User: What chemical problem does this site on EthD, the ethyl tert-butyl ether degradation protein from unclassified Chloroflexota, pose for a nanobody?

Target: MTNEPVINVVATQCKPEDEEKFNKWYNEVHIPMIMKFKGVSEVTRYKLPKDSEEYPKYLAIYTFDNADAFKAFGTCPEMAAVQAEMKETWKDGMFTIKWRVQYETIQNWKR

Starting nanobody: QVQLAETGGGLVQPGGARTLSCAASESISKFHILGWYRQAPGKPRELVAEIYSLGITRYGDSLKGRFTISRDNAANTVNLQMNNLAPEDTALYYCNAHRIIGGKFEEYWGQGTQVTVSS

Here is the predicted structure of the unmutated complex.
């Protein structure tokens, strides 16, 4: 097992009319709830500057301390709370996860 | 530094009610998660209630729907209404708050207020 970070990359799309509500919820509710799990060291959200038919508009990158932290996240109480909150808040399916993928670190370079 | 101060504890008869209040040294509107936890002697600390941005609430399973958390932005407090109290509700009740500010996740705890339910 490696002690290097693991990232979980989540790409999402929502209807244009829902974007303000979606982003407010994501930033003010979703991320704070996830960050209660101490194994998440960083979360960054990105958006495409131009609409695309090929790529989803929103991307979230979650950095976990290592593979063990990522595994623990899958069953932690914080994740259970996140899932319950999402089920209640978005029970009518207001956004779509287009894809989700995990990557392991090969090497990090910093200037 | 944010300080959280709980009030409203004390002795209560079984079946009684009590409201706990938590005042913050900064505006509670700056916190994404506000909550109450409790700890009885010799037991782990457990969730009582949380209130999130946008008003969603979550409660501990052991409470059977008897407790209600709310925000009072005008008074700058987060409140816990407790009804039909029983001896098993005897515990030290803690206020808790979380926020993200400047990209950093912060957590704060109060000192706690004792609630004792006796026959």
């Amino acid at each position: 097992m490696t002690n290097e970070p693991v990232i979980n990359v989540v790409a999402t799309q929502c209807k244009p009319e829902d974007e303000e509500k979606f982003n407010k919820w994501y930033n003010e509710v979703h991320i704070p709830m996830i960050m209660k799990f101490k194994g998440v060291s960083e979360v960054t959200r990105y958006k495409l500057p131009k609409d695309s038919e090929e790529y989803p508009k929103y991307l979230a990158i979650y950095t976990f301390d290592n593979a063990d932290a990522f595994k623990a996240f899958g069953t932690c109480p914080e994740m259970a709370a996140v899932q319950a909150e999402m089920k209640e808040t978005w029970k009518d399916g207001m956004f779509t996860i287009k894809w989700r993928v995990q990557y392991e670190t090969i090497q990090n370079w910093k200037r | 530094q944010v300080q959280l101060a709980e009030t409203g504890g004390g002795l209560v008869q079984p079946g009684g009610a009590r409201t706990l209040s938590c005042a913050a040294s900064e505006s509670i509107s700056k916190f994404h998660i506000l909550g109450w936890y409790r700890q009885a002697p010799g037991k782990p600390r457990e969730l009582v209630a949380e209130i999130y941005s946008l008003g969603i609430t979550r409660y501990g399973d052991s409470l059977k729907g008897r407790f209600t958390i709310s925000r009072d932005n005008a008074a700058n407090t987060v409140n816990l209404q407790m009804n039909n109290l029983a001896p098993e509700d005897t515990a030290l009740y803690y206020c808790n708050a979380h926020r993200i500010i400047g990209g950093k996740f912060e957590e704060y705890w109060g000192q706690g207020t004792q609630v004792t339910v006796s026959s």

Expert: The site is helical, with nonpolar side chains such as Trp25, Val29, Pro32, Met33 and Met35 lying among lysines and glutamates. A binder has to cover the greasy surface while leaving those charges with water or a suitable partner. All structures and binding effects here are computed and would need testing in the laboratory. Numbering is sequential along each chain, without an antibody scheme.

User: The first round changes the nanobody's serine 53 to threonine, in CDR2. What happens?

Expert: The prediction is essentially unchanged. Both side chains rest against the target's Glu28, and the extra methyl group finds no new partner. The starting design remains the reference, the best so far, on which each round builds.

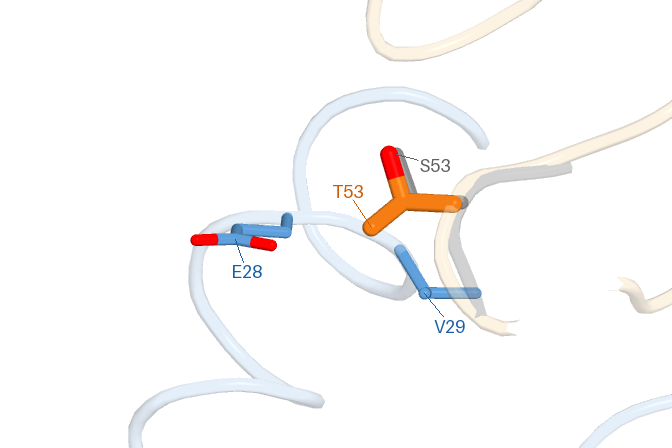
Serine 53 to threonine near Glu28 and Val29, with the old side chain gray, the new one orange and target residues blue. Throughout, dashed lines are the polar contacts of just the one model drawn; only those that persist from model to model count as bonds in the text.

User: What about isoleucine 33 to serine, in CDR1, with leucine 54 to glutamine, in CDR2?

Expert: The pair comes out behind in the prediction. Ser33 hydrogen-bonds to the target's Lys36 but gives up isoleucine's contact with Pro32. Gln54 only grazes the target's Lys24 and Trp25, where leucine nestles against both and Val29. Lost nonpolar contact probably outweighs new hydrogen bonds, though the replacements cannot be judged separately.

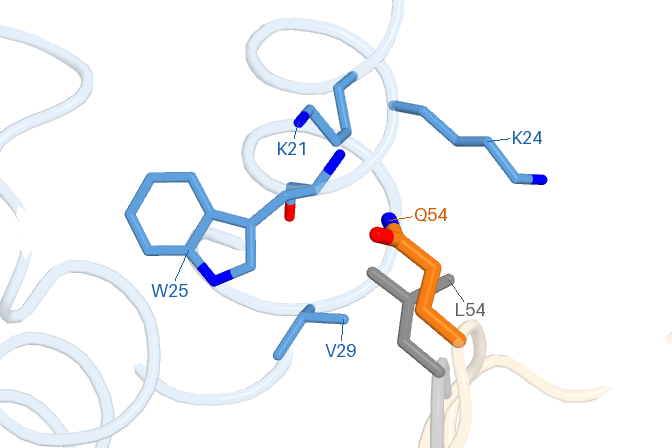
Leucine 54 to glutamine, with target Lys21, Lys24, Trp25 and Val29.

User: And arginine 58 to glycine, also in CDR2?

Expert: This is predicted to impair binding. Arg58 lies against the target's Ala81, and glycine has no side chain to reach it. The binder's Tyr52 picks up target Glu85, apparently without making up the loss.

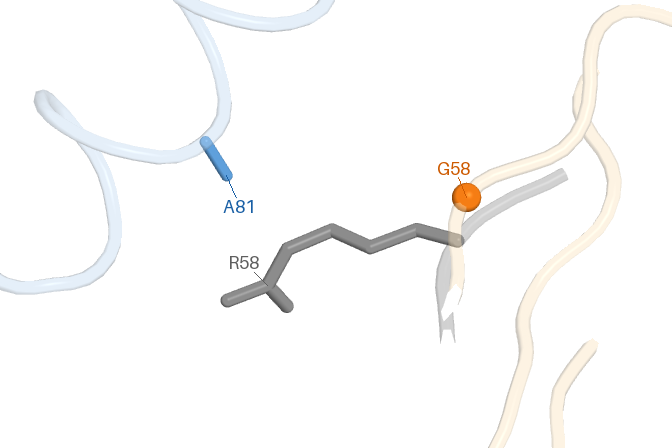
Arginine 58 to glycine, with target Ala81.

User: How does arginine 58 to glutamate fare?

Expert: It falls far behind in the prediction. No reliable binding arrangement emerges, so there are no new contacts to read. The reversed charge may be repelled by the target's nearby Glu85.

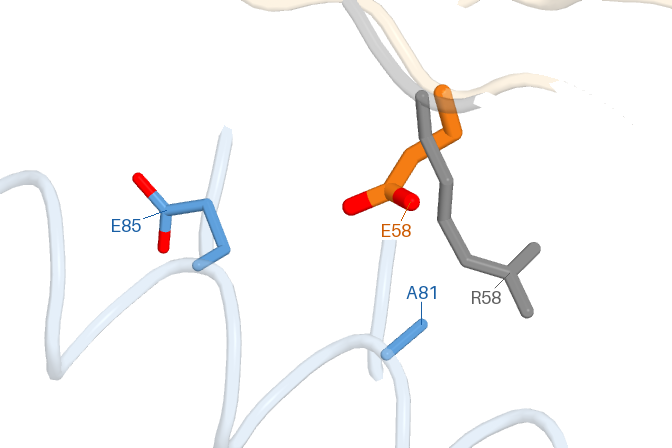
Arginine 58 to glutamate, with target Ala81 and Glu85.

User: What does leucine 54 to alanine do?

Expert: It is predicted to impair binding severely, and the nanobody's placement becomes uncertain. A lone methyl group presumably cannot cover the patch that leucine occupies on the target's Lys24, Trp25 and Val29.

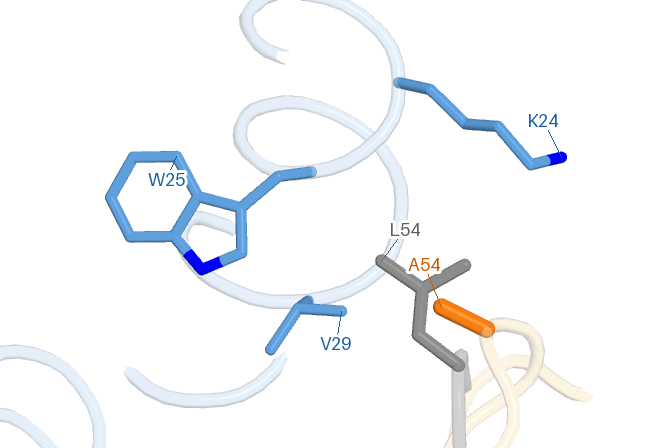
Leucine 54 to alanine, with target Lys24, Trp25 and Val29.

User: And isoleucine 33 to lysine?

Expert: It comes out far behind, with no dependable model of the complex. Ile33 sits against the target's Pro32 and Lys36, so lysine would probably put a positive charge beside both a nonpolar ring and another positive charge.

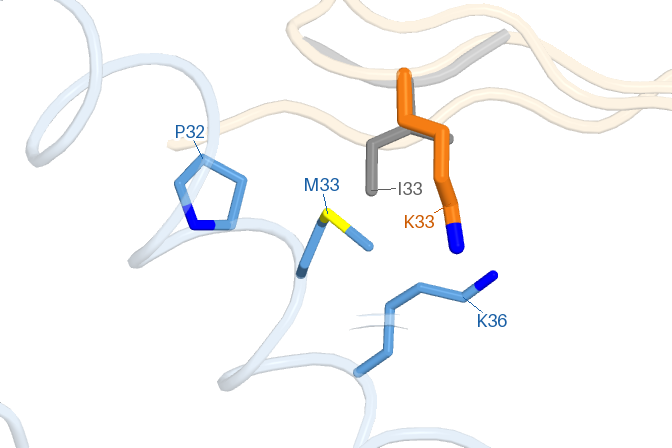
Isoleucine 33 to lysine, laid onto the reference pose, with target Pro32, Met33 and Lys36.

User: What of glutamate 50 to serine, in CDR2, with leucine 54 to phenylalanine?

Expert: Predicted binding is greatly impaired, and no trustworthy pose is found. Serine cannot keep Glu50's salt bridge to the target's Lys36, and a rigid ring may fit poorly in leucine's place. Either could be responsible.

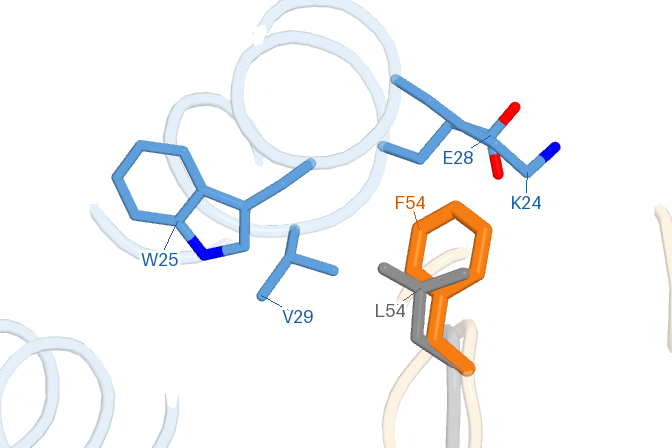
Leucine 54 to phenylalanine, laid onto the reference pose, with target Lys24, Trp25, Glu28 and Val29.

User: Next is isoleucine 56 to valine, in CDR2.

Expert: This comes out ahead in the prediction and becomes the reference. Ile56 only brushes the target's Glu85 and Thr89, whereas Val56 settles against Val29. Being one carbon smaller may let the loop seat more comfortably, although the binder's Ile100 loosens its contact with target Pro32.

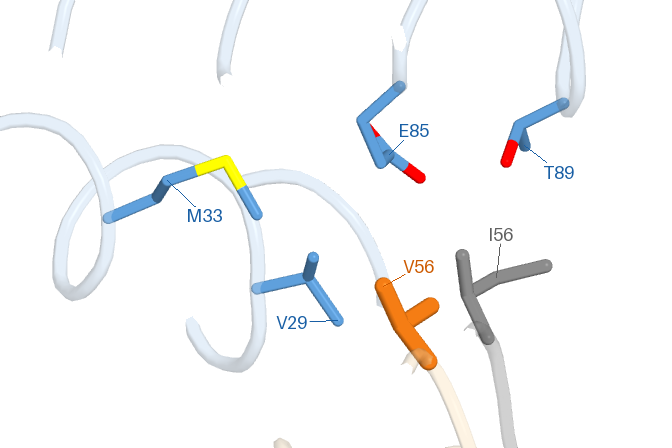
Isoleucine 56 to valine, with target Val29, Met33, Glu85 and Thr89.

User: How about serine 53 to leucine with isoleucine 100 to serine, in CDR3?

Expert: Together they are predicted to impair binding sharply. Leu53 meets the target's Glu28, as serine does, while Ser100 loses even isoleucine's light touch on Pro32 and Met35. The binder's Phe105 also leaves target Lys36. Crowding at 53 and lost nonpolar cover at 100 are both plausible causes.

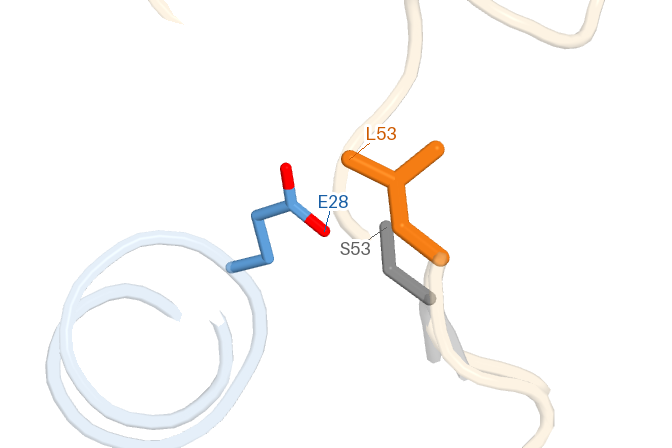
Serine 53 to leucine, with target Glu28.

User: And lysine 104 to arginine, in CDR3?

Expert: It comes out level in the prediction. The charge is preserved and neither side chain makes lasting contact with the target. The reference keeps lysine.

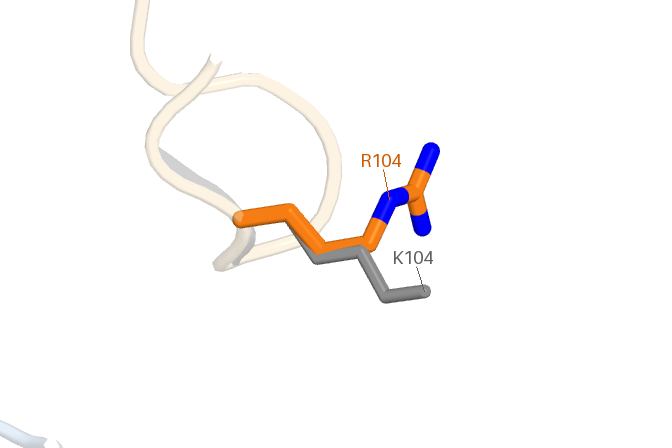
Lysine 104 to arginine, with no target residue close enough to be drawn.

User: Suppose histidine 32 to asparagine, in CDR1, accompanies lysine 104 to arginine.

Expert: Predicted binding hardly moves, so neither is kept. Asn32 retains histidine's contact with the target's Pro32 and adds a hydrogen bond to the backbone of Glu28, while Arg104 stays clear. The new bond brings no evident gain here.

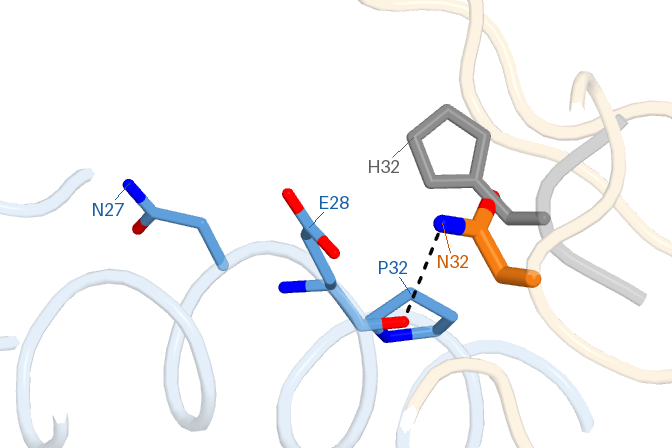
Histidine 32 to asparagine, with target Asn27, Glu28 and Pro32.

User: What about glycine 102 to arginine with phenylalanine 105 to leucine, both in CDR3?

Expert: The prediction is about even, and the reference stands. Arg102 finds no partner, and Leu105 covers the target's Met35 and Lys36 as phenylalanine does. The binder's Ile100 gains contact with target Pro32 and Met35, but its Glu107 loses a salt bridge to target Lys38, perhaps an even trade.

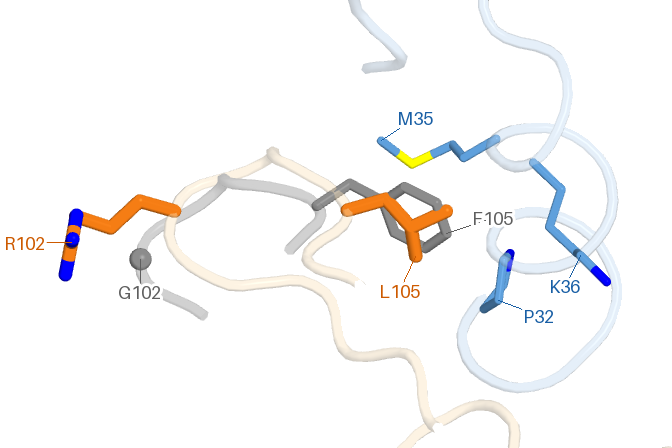
Phenylalanine 105 to leucine and glycine 102 to arginine, with target Pro32, Met35 and Lys36.

User: And histidine 32 to asparagine with phenylalanine 105 to leucine?

Expert: This pair is predicted to improve binding, and both enter the reference alongside Val56. Asn32 hydrogen-bonds to the backbone of target Glu28, and Leu105 reaches Pro32 as well as Met35 and Lys36.

The contacts also rearrange elsewhere. The binder's Ile33 gains target Met33, its Tyr52 gains Glu85, and its Val56 trades Val29 for Glu88, while framework Tyr37 loses its hydrogen bond to target Lys36. Neither replacement helps in its earlier pairing, so the two smaller side chains may work together to let the nanobody settle differently.

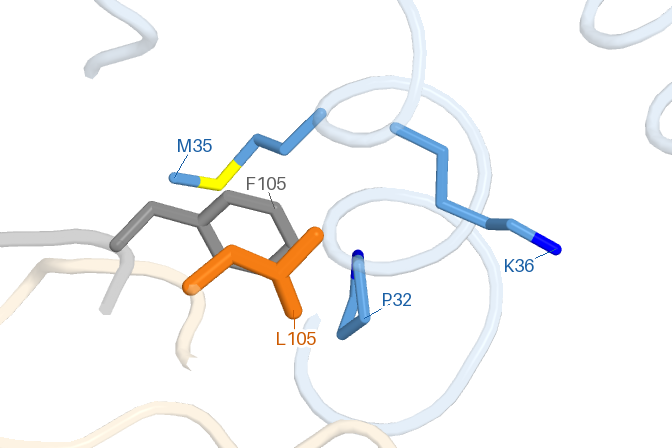
Phenylalanine 105 to leucine, with target Pro32, Met35 and Lys36.

User: What follows from asparagine 32 to tyrosine?

Expert: It comes out behind in the prediction. Tyr32 touches the target's Glu28 and Pro32 but lacks the backbone hydrogen bond. The binder's newly gained contacts with target Met33, Glu85 and Glu88 vanish too, suggesting that asparagine supports that arrangement.

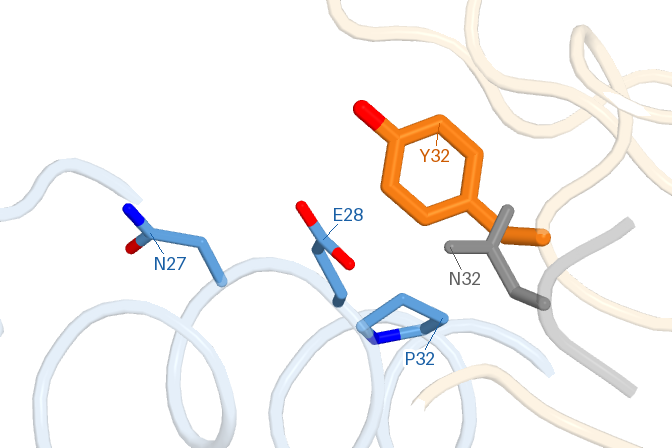
Asparagine 32 to tyrosine, with target Asn27, Glu28 and Pro32.

User: And asparagine 32 to leucine?

Expert: The prediction puts it far behind. Leucine also touches the target's Glu28 and Pro32, and the same distant contacts go. It is close to asparagine in size but its side chain cannot hydrogen-bond, so the amide probably matters more than compactness alone.

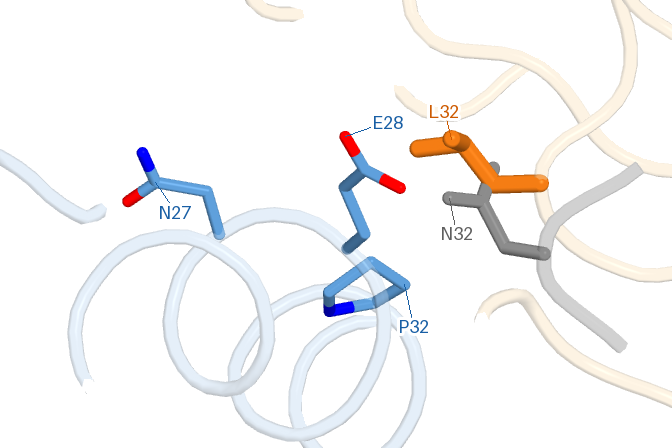
Asparagine 32 to leucine, with target Asn27, Glu28 and Pro32.

User: How does arginine 58 to asparagine do with lysine 104 to arginine?

Expert: A large impairment of binding is predicted. Asn58 scarcely reaches the target's Ala81, Arg104 loses lysine's faint touch on Met35, and the binder's Asn32 loses its backbone bond. Position 58 is the likelier cause, since the replacement at 104 is neutral on an earlier reference.

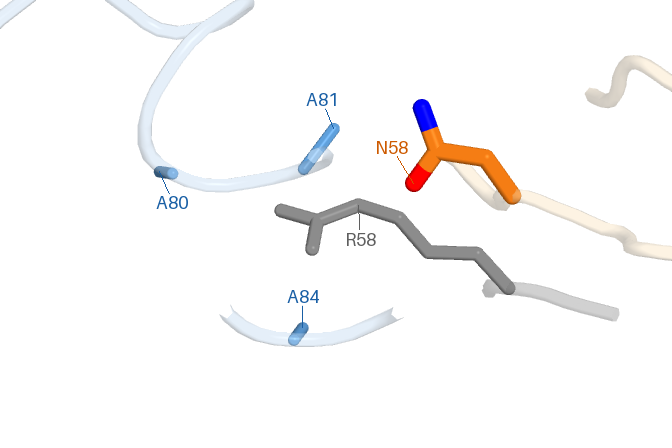
Arginine 58 to asparagine, with target Ala80, Ala81 and Ala84.

User: What about serine 53 to arginine with arginine 58 to methionine?

Expert: They come out far behind in the prediction. Arg53 forms a salt bridge with the target's Glu28, and Met58 touches Met33 and Glu85 as well as Ala81. Yet the binder loses Asn32's backbone bond and the contacts its Ile33 and Tyr52 make with target Met33 and Glu85. Local gains may come at the expense of the overall fit, though neither replacement is isolated.

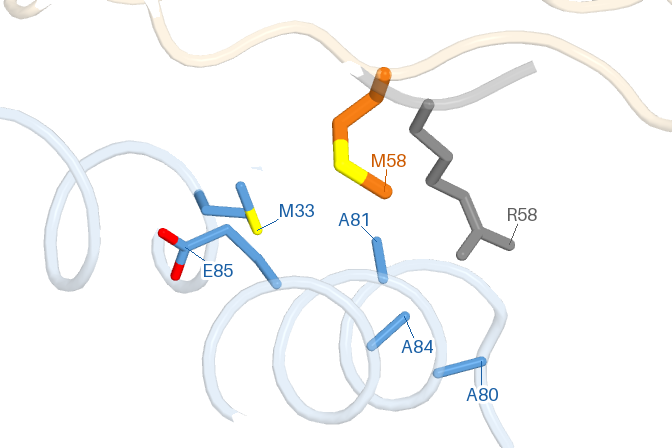
Arginine 58 to methionine, with target Met33, Ala80, Ala81, Ala84 and Glu85.

User: And arginine 58 to aspartate?

Expert: It is predicted to impair binding heavily. Asp58 only skims the target's Ala81, and the binder's Asn32 again loses its bond. Across the variants, arginine's reach and positive charge seem to suit this helix with its nearby glutamates, although no salt bridge from Arg58 appears.

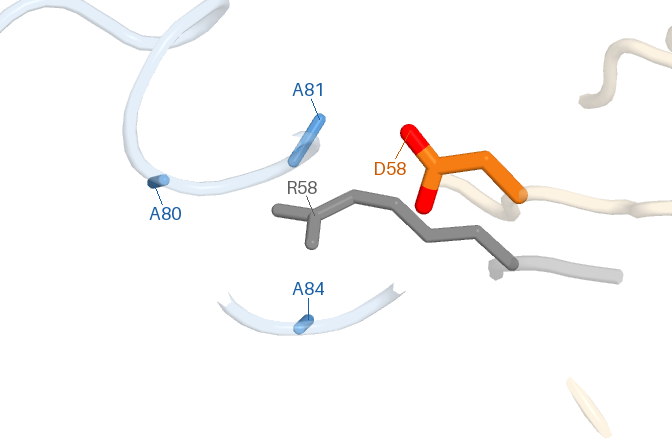
Arginine 58 to aspartate, with target Ala80, Ala81 and Ala84.

User: What happens with isoleucine 33 to methionine and isoleucine 100 to tyrosine?

Expert: The pair lands far behind in the prediction. The binder's Met33 loses the target's Met33 and hardly meets Lys36, while Tyr100 keeps target Pro32 but loses Met35. The nanobody shifts and its Asn32 loses the backbone bond, suggesting that one or both new shapes fit poorly.

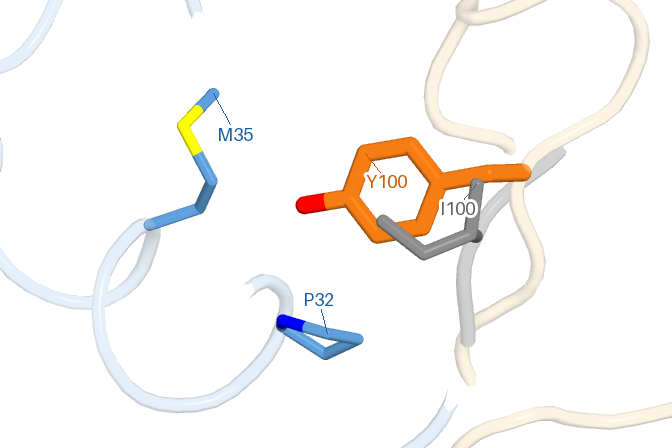
Isoleucine 100 to tyrosine, with target Pro32 and Met35.

User: Which design is best overall?

Expert: It carries histidine 32 to asparagine, isoleucine 56 to valine and phenylalanine 105 to leucine. It comes out far ahead of the start in the prediction, with a confidently modelled interface.

Final nanobody: QVQLAETGGGLVQPGGARTLSCAASESISKFNILGWYRQAPGKPRELVAEIYSLGVTRYGDSLKGRFTISRDNAANTVNLQMNNLAPEDTALYYCNAHRIIGGKLEEYWGQGTQVTVSS

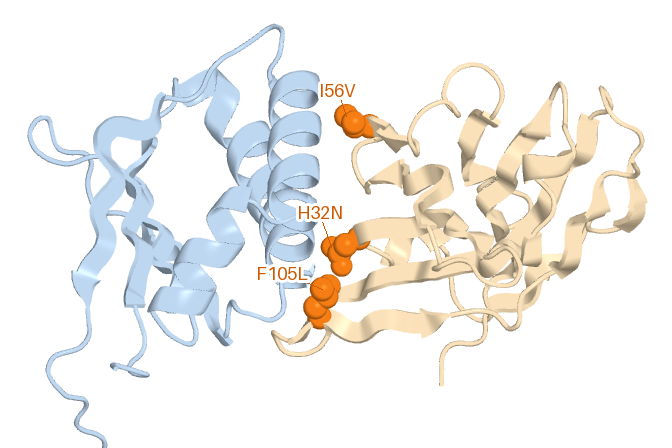
The whole final complex, with the target pale blue, the binder pale orange and side chains that differ from the start as orange spheres.

User: What does this target want from a binder?

Expert: The predictions favor branched nonpolar side chains of modest size: Leu54 against the target's Lys24, Trp25 and Val29; Ile33 against Met33 and Lys36; Ile100 and Leu105 over Pro32 and Met35; and Val56 beside Glu85, Glu88 and Thr89. They also favor Asn32, paired with Leu105, for its bond to the target's Glu28 backbone, and a long, positive Arg58 by target Ala81. The binder's Glu50 and His98 flank target Lys36, and its Tyr52 spans target Val29, Met33 and Glu85, though none of these three is tested alone.

On the binder, the predictions argue against shrinking Leu54, putting a positive charge at 33, exchanging Asn32 for leucine or tyrosine, and replacing Arg58, especially with an acid. Large side chains at 53 are suspect, on evidence from paired replacements only. An added hydrogen bond or salt bridge is no sure gain if the surrounding fit suffers.